Student: The target is a BLUF domain-containing protein from Alphaproteobacteria: MLNYIIYYSFSRSEVSSIELEGILRKARDWNQAHEITGLLIYRFNKMFKRGNFLQIIEGPKNSILLAWERISADPRHHTITVLEDGNFVERNFSAWSMGLKNLDTEMLREVPGFININNDHFWSNPNNLKPTALELLRNFYDMG

The starting nanobody, numbered sequentially, is: EVQLVESGGGLVQAGGSLRLSCVASGIGSRLRSMAWYRQPPGNERDWVATIFFRVTEYADSVKGRFTVSRDNAKNTLYLQMNSLEPEDTATYYCWDYRHKIWGQGTLVTVSS

Folding the sequences together gives this model.
Amino acid sequence: MLNYIIYYSFSRSEVSSIELEGILRKARDWNQAHEITGLLIYRFNKMFKRGNFLQIIEGPKNSILLAWERISADPRHHTITVLEDGNFVERNFSAWSMGLKNLDTEMLREVPGFININNDHFWSNPNNLKPTALELLRNFYDMG
Amino acid sequence: EVQLVESGGGLVQAGGSLRLSCVASGIGSRLRSMAWYRQPPGNERDWVATIFFRVTEYADSVKGRFTVSRDNAKNTLYLQMNSLEPEDTATYYCWDYRHKIWGQGTLVTVSS
Repeated sequence: MLNYIIYYSFSRSEVSSIELEGILRKARDWNQAHEITGLLIYRFNKMFKRGNFLQIIEGPKNSILLAWERISADPRHHTITVLEDGNFVERNFSAWSMGLKNLDTEMLREVPGFININNDHFWSNPNNLKPTALELLRNFYDMG
Repeated sequence: EVQLVESGGGLVQAGGSLRLSCVASGIGSRLRSMAWYRQPPGNERDWVATIFFRVTEYADSVKGRFTVSRDNAKNTLYLQMNSLEPEDTATYYCWDYRHKIWGQGTLVTVSS
């Protein structure tokens, strides 16, 4: 039985590329060790100088509960809203990855777990996303 | 094809309230990621509010006075506008982020 959580949050401040690399590497290692797959998107709005996180994570129930405790206590974001949670019959993601919107991605391009979400190929390829997760993630991407 | 139709605009005195509606129609229409914008006379369209699932965001100029909401059964997006000021005078449009379409607009005039 796979549990999942999808949440939306505001970053506390603009998150630098160095900080994003740290998030990517630490989260990927931890998630891999706990059988968690999914996608984290950080979207930045330069006009308002604020960012948002959207993440879907899926995995064993106990792993998701532990991950949620860590996510909920993380001081790098606030105003955390659960958009959806429940169970999946099968995984929507083969690994845990991170993507960025409205930021220069050059420094992260070669970091394991980074995925380029800023092209139509990613969003139109059914092998990248299952229909349920695609709708939610696509709407978040299109918002900003 | 998805279409958006706004209504509920009109003339109101300062301090008053109005509720705008944006009805979506067409096969596959959805109101998951929507916004309200407004265009004051002689100016560009300004962002007013966004709704994404149960998350809402507001421009600083309307925060605390305006509330965006959605009725999925009616495919309708609402904007409740309270404590209206003359500066709120504009044509109000709804925007669908997913389909990249605008409504036709509804005029709100706030008199002093």

Tutor: Every structure and binding outcome here is computed rather than measured.

Student: Judge the binder's Arg98His variant: does binding drop?

Tutor: Yes, it is predicted to drop. Arg98 in CDR3 forms a salt bridge with the target's Asp142, despite lying near the like-charged Arg138. Histidine yields no reliable pose, perhaps because that bridge matters here.

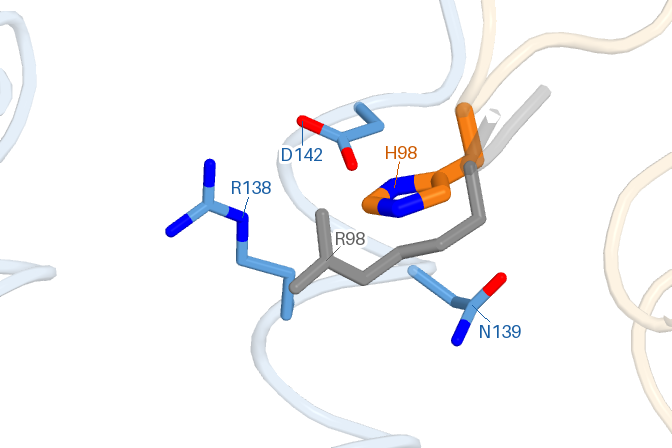
Arg98His by the target's Arg138, Asn139 and Asp142, with the old side chain gray, the new orange and target residues blue. These views use one predicted model apiece and draw its polar contacts as dashes; the text goes by what most predictions agree on, which may be fewer bonds.

Student: True or false: Thr50Val would outperform the starting design.

Tutor: False, it is predicted to underperform. Thr50 in CDR2 only grazes the target's Met143, which hardly explains why valine leaves the pose uncertain.

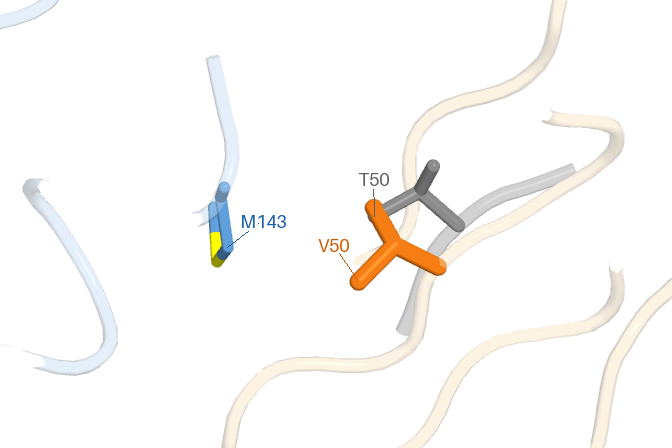
Thr50Val beside the target's Met143.

Student: Is binding preserved, improved or reduced following Phe53Lys?

Tutor: Reduced, in the prediction. Phe53 in CDR2 rests against the target's Leu136. Lysine gives no dependable placement, and its long, positive side chain may suit this spot poorly.

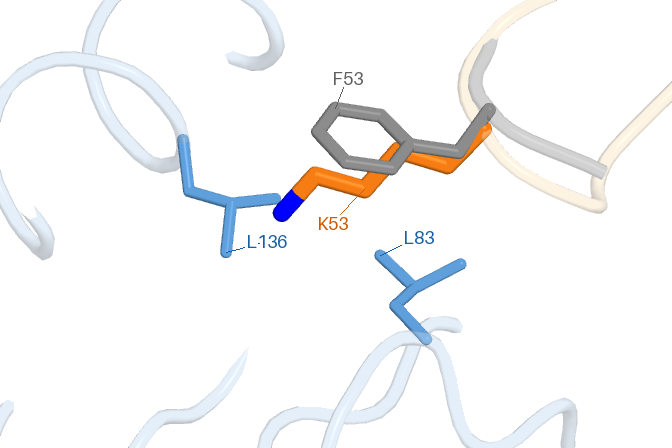
Phe53Lys, laid onto the earlier pose, near the target's Leu83 and Leu136.

Student: Does Phe53Asp loosen the hold?

Tutor: No, the modelled hold becomes firmer. Aspartate touches the target's Leu83 as well as Leu136. The binder's Arg32 gains contact with Leu136 and its Val55 with Phe10, while its Arg30 loses a salt bridge to Glu135. A shorter side chain may let the loops settle closer. This becomes the current lead.

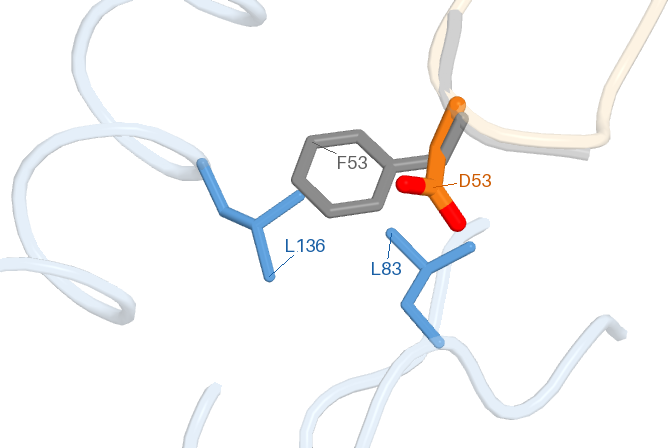
Phe53Asp near the target's Leu83 and Leu136.

Student: If we make Phe52Ile and Val55Ile, do we lose affinity?

Tutor: Yes, predicted affinity falls sharply, with no convincing pose. In CDR2, Phe52 nestles among the target's Tyr8, Leu54, Leu83, Leu136, Asn139, Phe140 and Met143, while Val55 meets Tyr8, Phe10 and Thr81. Either replacement could spoil the fit.

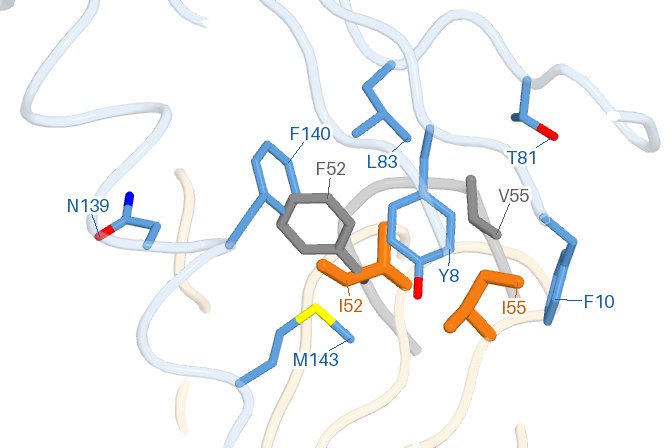
Phe52Ile and Val55Ile amid target residues including Tyr8, Phe10 and Phe140.

Student: Judge Phe52Tyr with Arg98Lys: does binding drop?

Tutor: Yes, steeply, and the prediction finds no trustworthy pose. Tyrosine brings a hydroxyl to a largely hydrophobic pocket, and lysine changes the group pairing with the target's Asp142. This round cannot separate their effects.

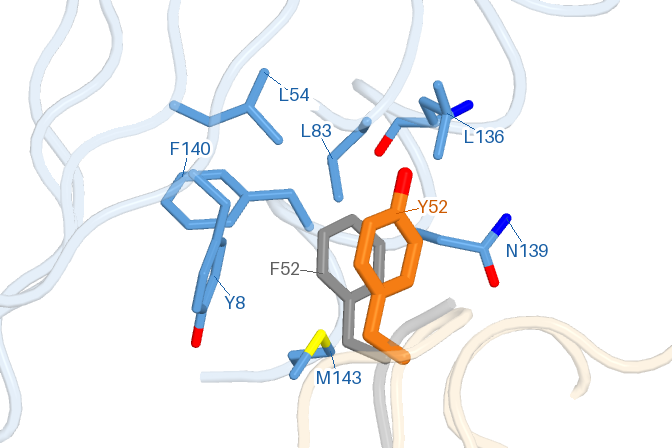
Phe52Tyr, laid onto the earlier pose, among target residues including Tyr8, Leu54 and Phe140.

Student: True or false: Val55Asn would outperform the current lead.

Tutor: False, it is expected to do far worse, with its placement unresolved. Valine lies against the target's Tyr8, Phe10 and Thr81, and a polar amide probably suits those rings less well.

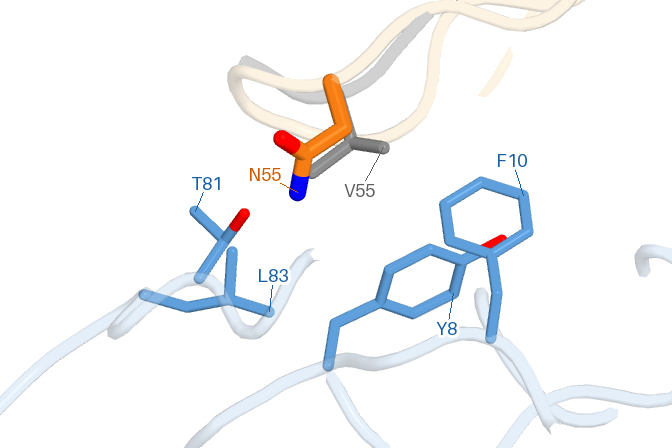
Val55Asn, laid onto the earlier pose, by the target's Tyr8, Phe10, Thr81 and Leu83.

Student: Is binding preserved, improved or reduced following Phe52Leu?

Tutor: Greatly reduced, as modelled, with no reliable pose. Leucine is hydrophobic too, so the pocket between the target's strands and helix seems to need the shape of phenylalanine's flat ring.

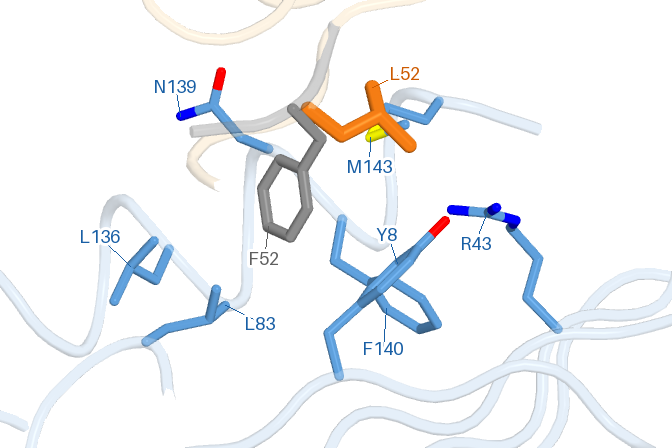
Phe52Leu, laid onto the earlier pose, among target residues including Tyr8, Leu83 and Phe140.

Student: Does Arg54Leu weaken the hold?

Tutor: Yes, the predicted hold is much weaker and the pose uncertain. Arg54 in CDR2 touches the target's Thr81 and Leu83 and hydrogen-bonds to the backbone of Val82 and Leu83. Leucine's side chain cannot make such bonds, which may explain the loss.

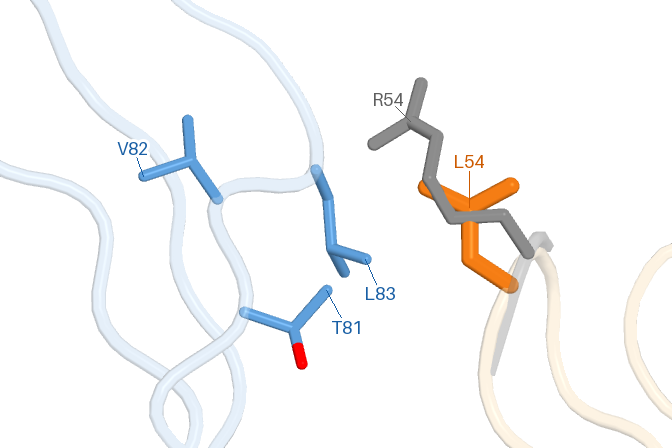
Arg54Leu beside the target's Thr81, Val82 and Leu83.

Student: If we make Tyr58Glu and Tyr97Lys, do we lose affinity?

Tutor: Yes, computed affinity falls heavily, without a credible pose. Tyr58 in CDR2 has no stable target contact, whereas Tyr97 in CDR3 leans on the target's Met143. Putting a charge against methionine may hurt, but neither replacement is isolated.

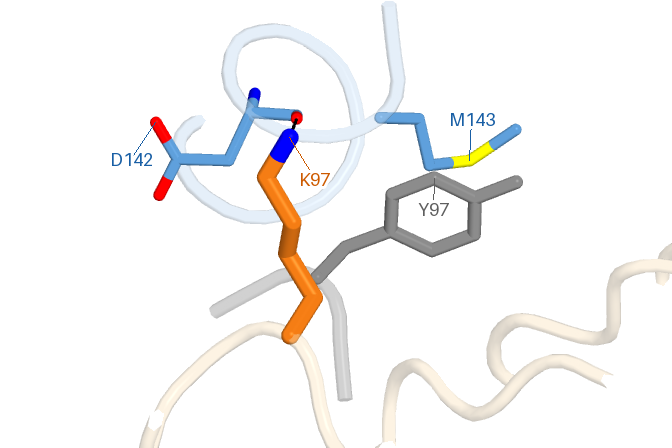
Tyr97Lys near the target's Asp142 and Met143.

Student: Judge Ser33Thr: does binding drop?

Tutor: Yes, the predicted drop is large. Ser33 in CDR1 hydrogen-bonds to the target's Asn139 and sits against Met143. Threonine keeps a hydroxyl yet finds no dependable pose, suggesting little room for its extra methyl.

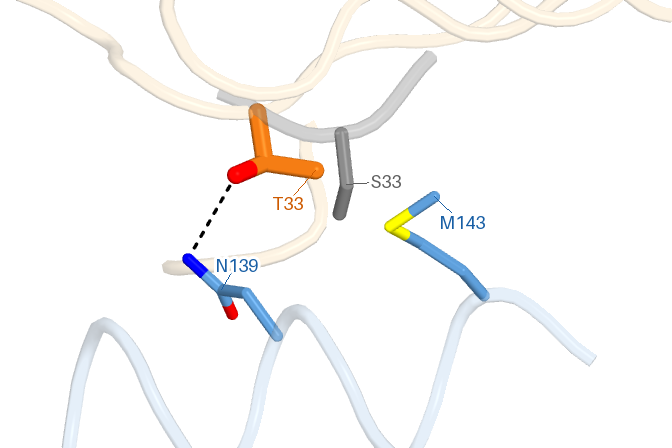
Ser33Thr beside the target's Asn139 and Met143.

Student: True or false: Arg32Leu would outperform the current lead.

Tutor: True, by a wide predicted margin. Arg32 in CDR1 touches the target's Leu136 and Asn139, but no longer has its initial salt bridge to Glu135. Leucine packs against all three, and the binder's Arg98 gains contact with Asn139. A compact hydrophobic group apparently suits this helix face, and it carries forward.

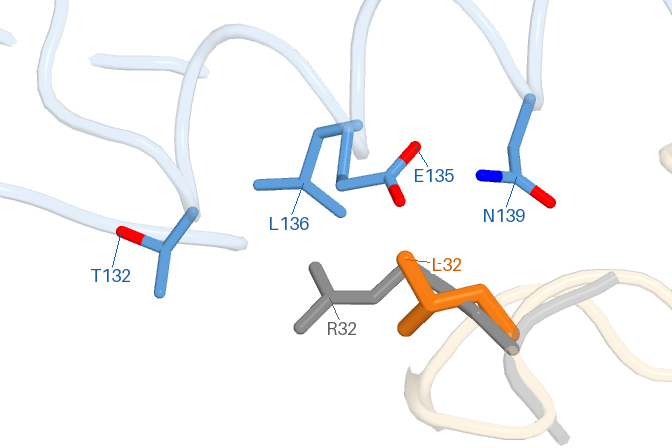
Arg32Leu by the target's Thr132, Glu135, Leu136 and Asn139.

Student: Is binding preserved, improved or reduced following Tyr97Met?

Tutor: Reduced, according to the prediction. Methionine keeps the contact with the target's Met143, and the binder's Lys100 even gains a hydrogen bond to the backbone of Asp142. The contacts don't explain the decline, though a rigid ring may pack better.

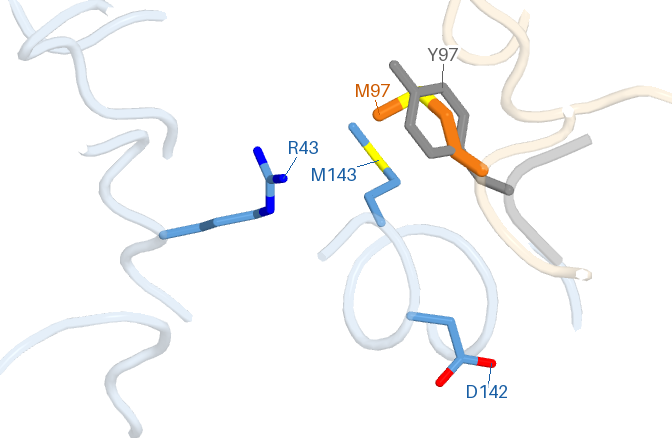
Tyr97Met near the target's Arg43, Asp142 and Met143.

Student: Does Tyr97Phe with Arg98His loosen the hold?

Tutor: No, the modelled hold tightens, and both join the current lead. Phenylalanine stays against the target's Met143. Histidine keeps touching Asn139, trades the Asp142 salt bridge for a hydrogen bond and removes the like-charge encounter with Arg138. Arg98His alone fared worse in the starting design, so its effect may depend on its surroundings, or Phe97 may supply the gain.

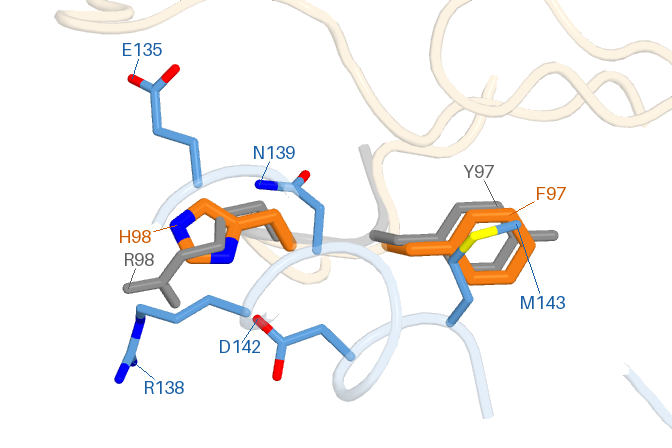
Tyr97Phe and Arg98His by target residues including Arg138, Asp142 and Met143.

Student: If we make Thr56Pro and Glu57Asp, do we lose affinity?

Tutor: No, we gain predicted affinity, and both carry forward. In CDR2, Thr56 has no lasting target contact, while proline brushes the target's Phe10. Asp57 keeps glutamate's Phe10 contact and Arg50 salt bridge, and also packs against Arg50. The binder's Tyr37 and Thr50 now reach the target's Phe48, and its Trp47 reaches Arg50. A stiffer loop or a shorter acid could draw the surfaces together.

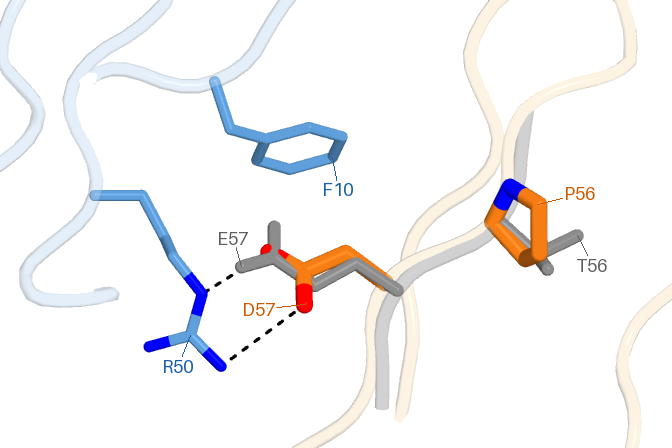
Thr56Pro and Glu57Asp near the target's Phe10 and Arg50.

Student: Judge Tyr58Gly: does binding drop?

Tutor: No, predicted binding holds about steady. Tyr58 now hydrogen-bonds to the target's Arg50 through its backbone, and glycine does the same, so the ring seems dispensable. The current lead keeps tyrosine.

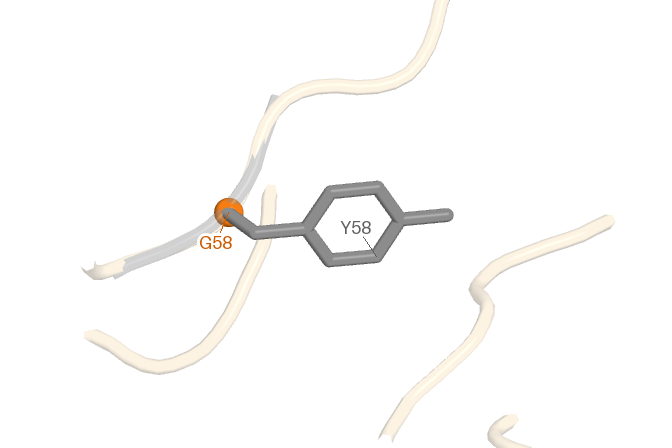
Tyr58Gly, with no target residue close enough to draw.

Student: True or false: Leu32Trp with Phe52Trp would outperform the current lead.

Tutor: False, it is predicted to fall far behind, with no convincing pose. Leu32 fits against the target's helix and Phe52 occupies the pocket. Tryptophan could overcrowd either site.

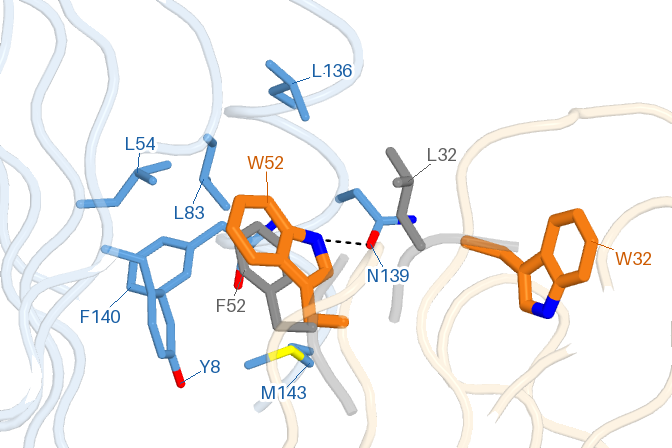
Leu32Trp and Phe52Trp among target residues including Tyr8, Leu136 and Phe140.

Student: Which design is best overall?

Tutor: The one carrying Arg32Leu, Phe53Asp, Thr56Pro, Glu57Asp, Tyr97Phe and Arg98His. It has a confidently modelled interface and is predicted to bind far better than the start. Its sequence is: EVQLVESGGGLVQAGGSLRLSCVASGIGSRLLSMAWYRQPPGNERDWVATIFDRVPDYADSVKGRFTVSRDNAKNTLYLQMNSLEPEDTATYYCWDFHHKIWGQGTLVTVSS

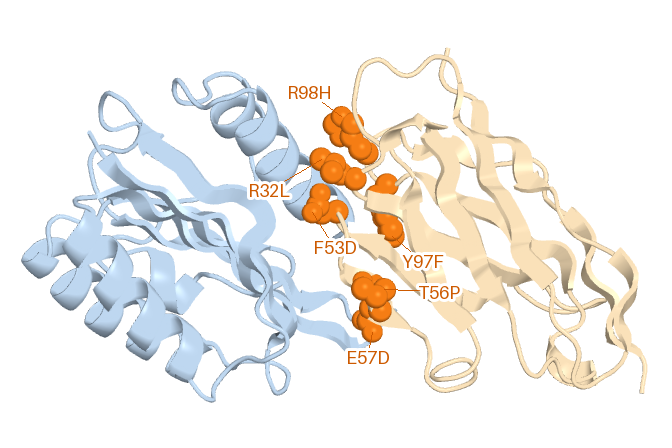
The final complex, with the target pale blue, the binder pale orange and side chains that differ from the start as orange spheres.

Student: What does this target want from a binder?

Tutor: The predictions favor phenylalanine at binder position 52, filling the hydrophobic pocket, with valine at 55 against the target's Tyr8 and Phe10. Along the target's helix, they favor leucine at 32, a small serine at 33 bonding to Asn139, and an aromatic ring at 97 against Met143, with Phe97 and His98 succeeding as a pair.

Along the strands, they favor a short aspartate at binder position 53, arginine at 54 bonding to the target's backbone, and proline at 56 together with aspartate at 57, which pairs with the target's Arg50. The binder's Tyr37, Trp47 and Thr50 cover the target's Phe48.

They disfavor the binder replacements Thr50Val, Phe53Lys and Tyr97Met, and more strongly Ser33Thr, Arg54Leu and Val55Asn. Every variant that replaces Phe52 fares far worse, although only leucine is tried alone.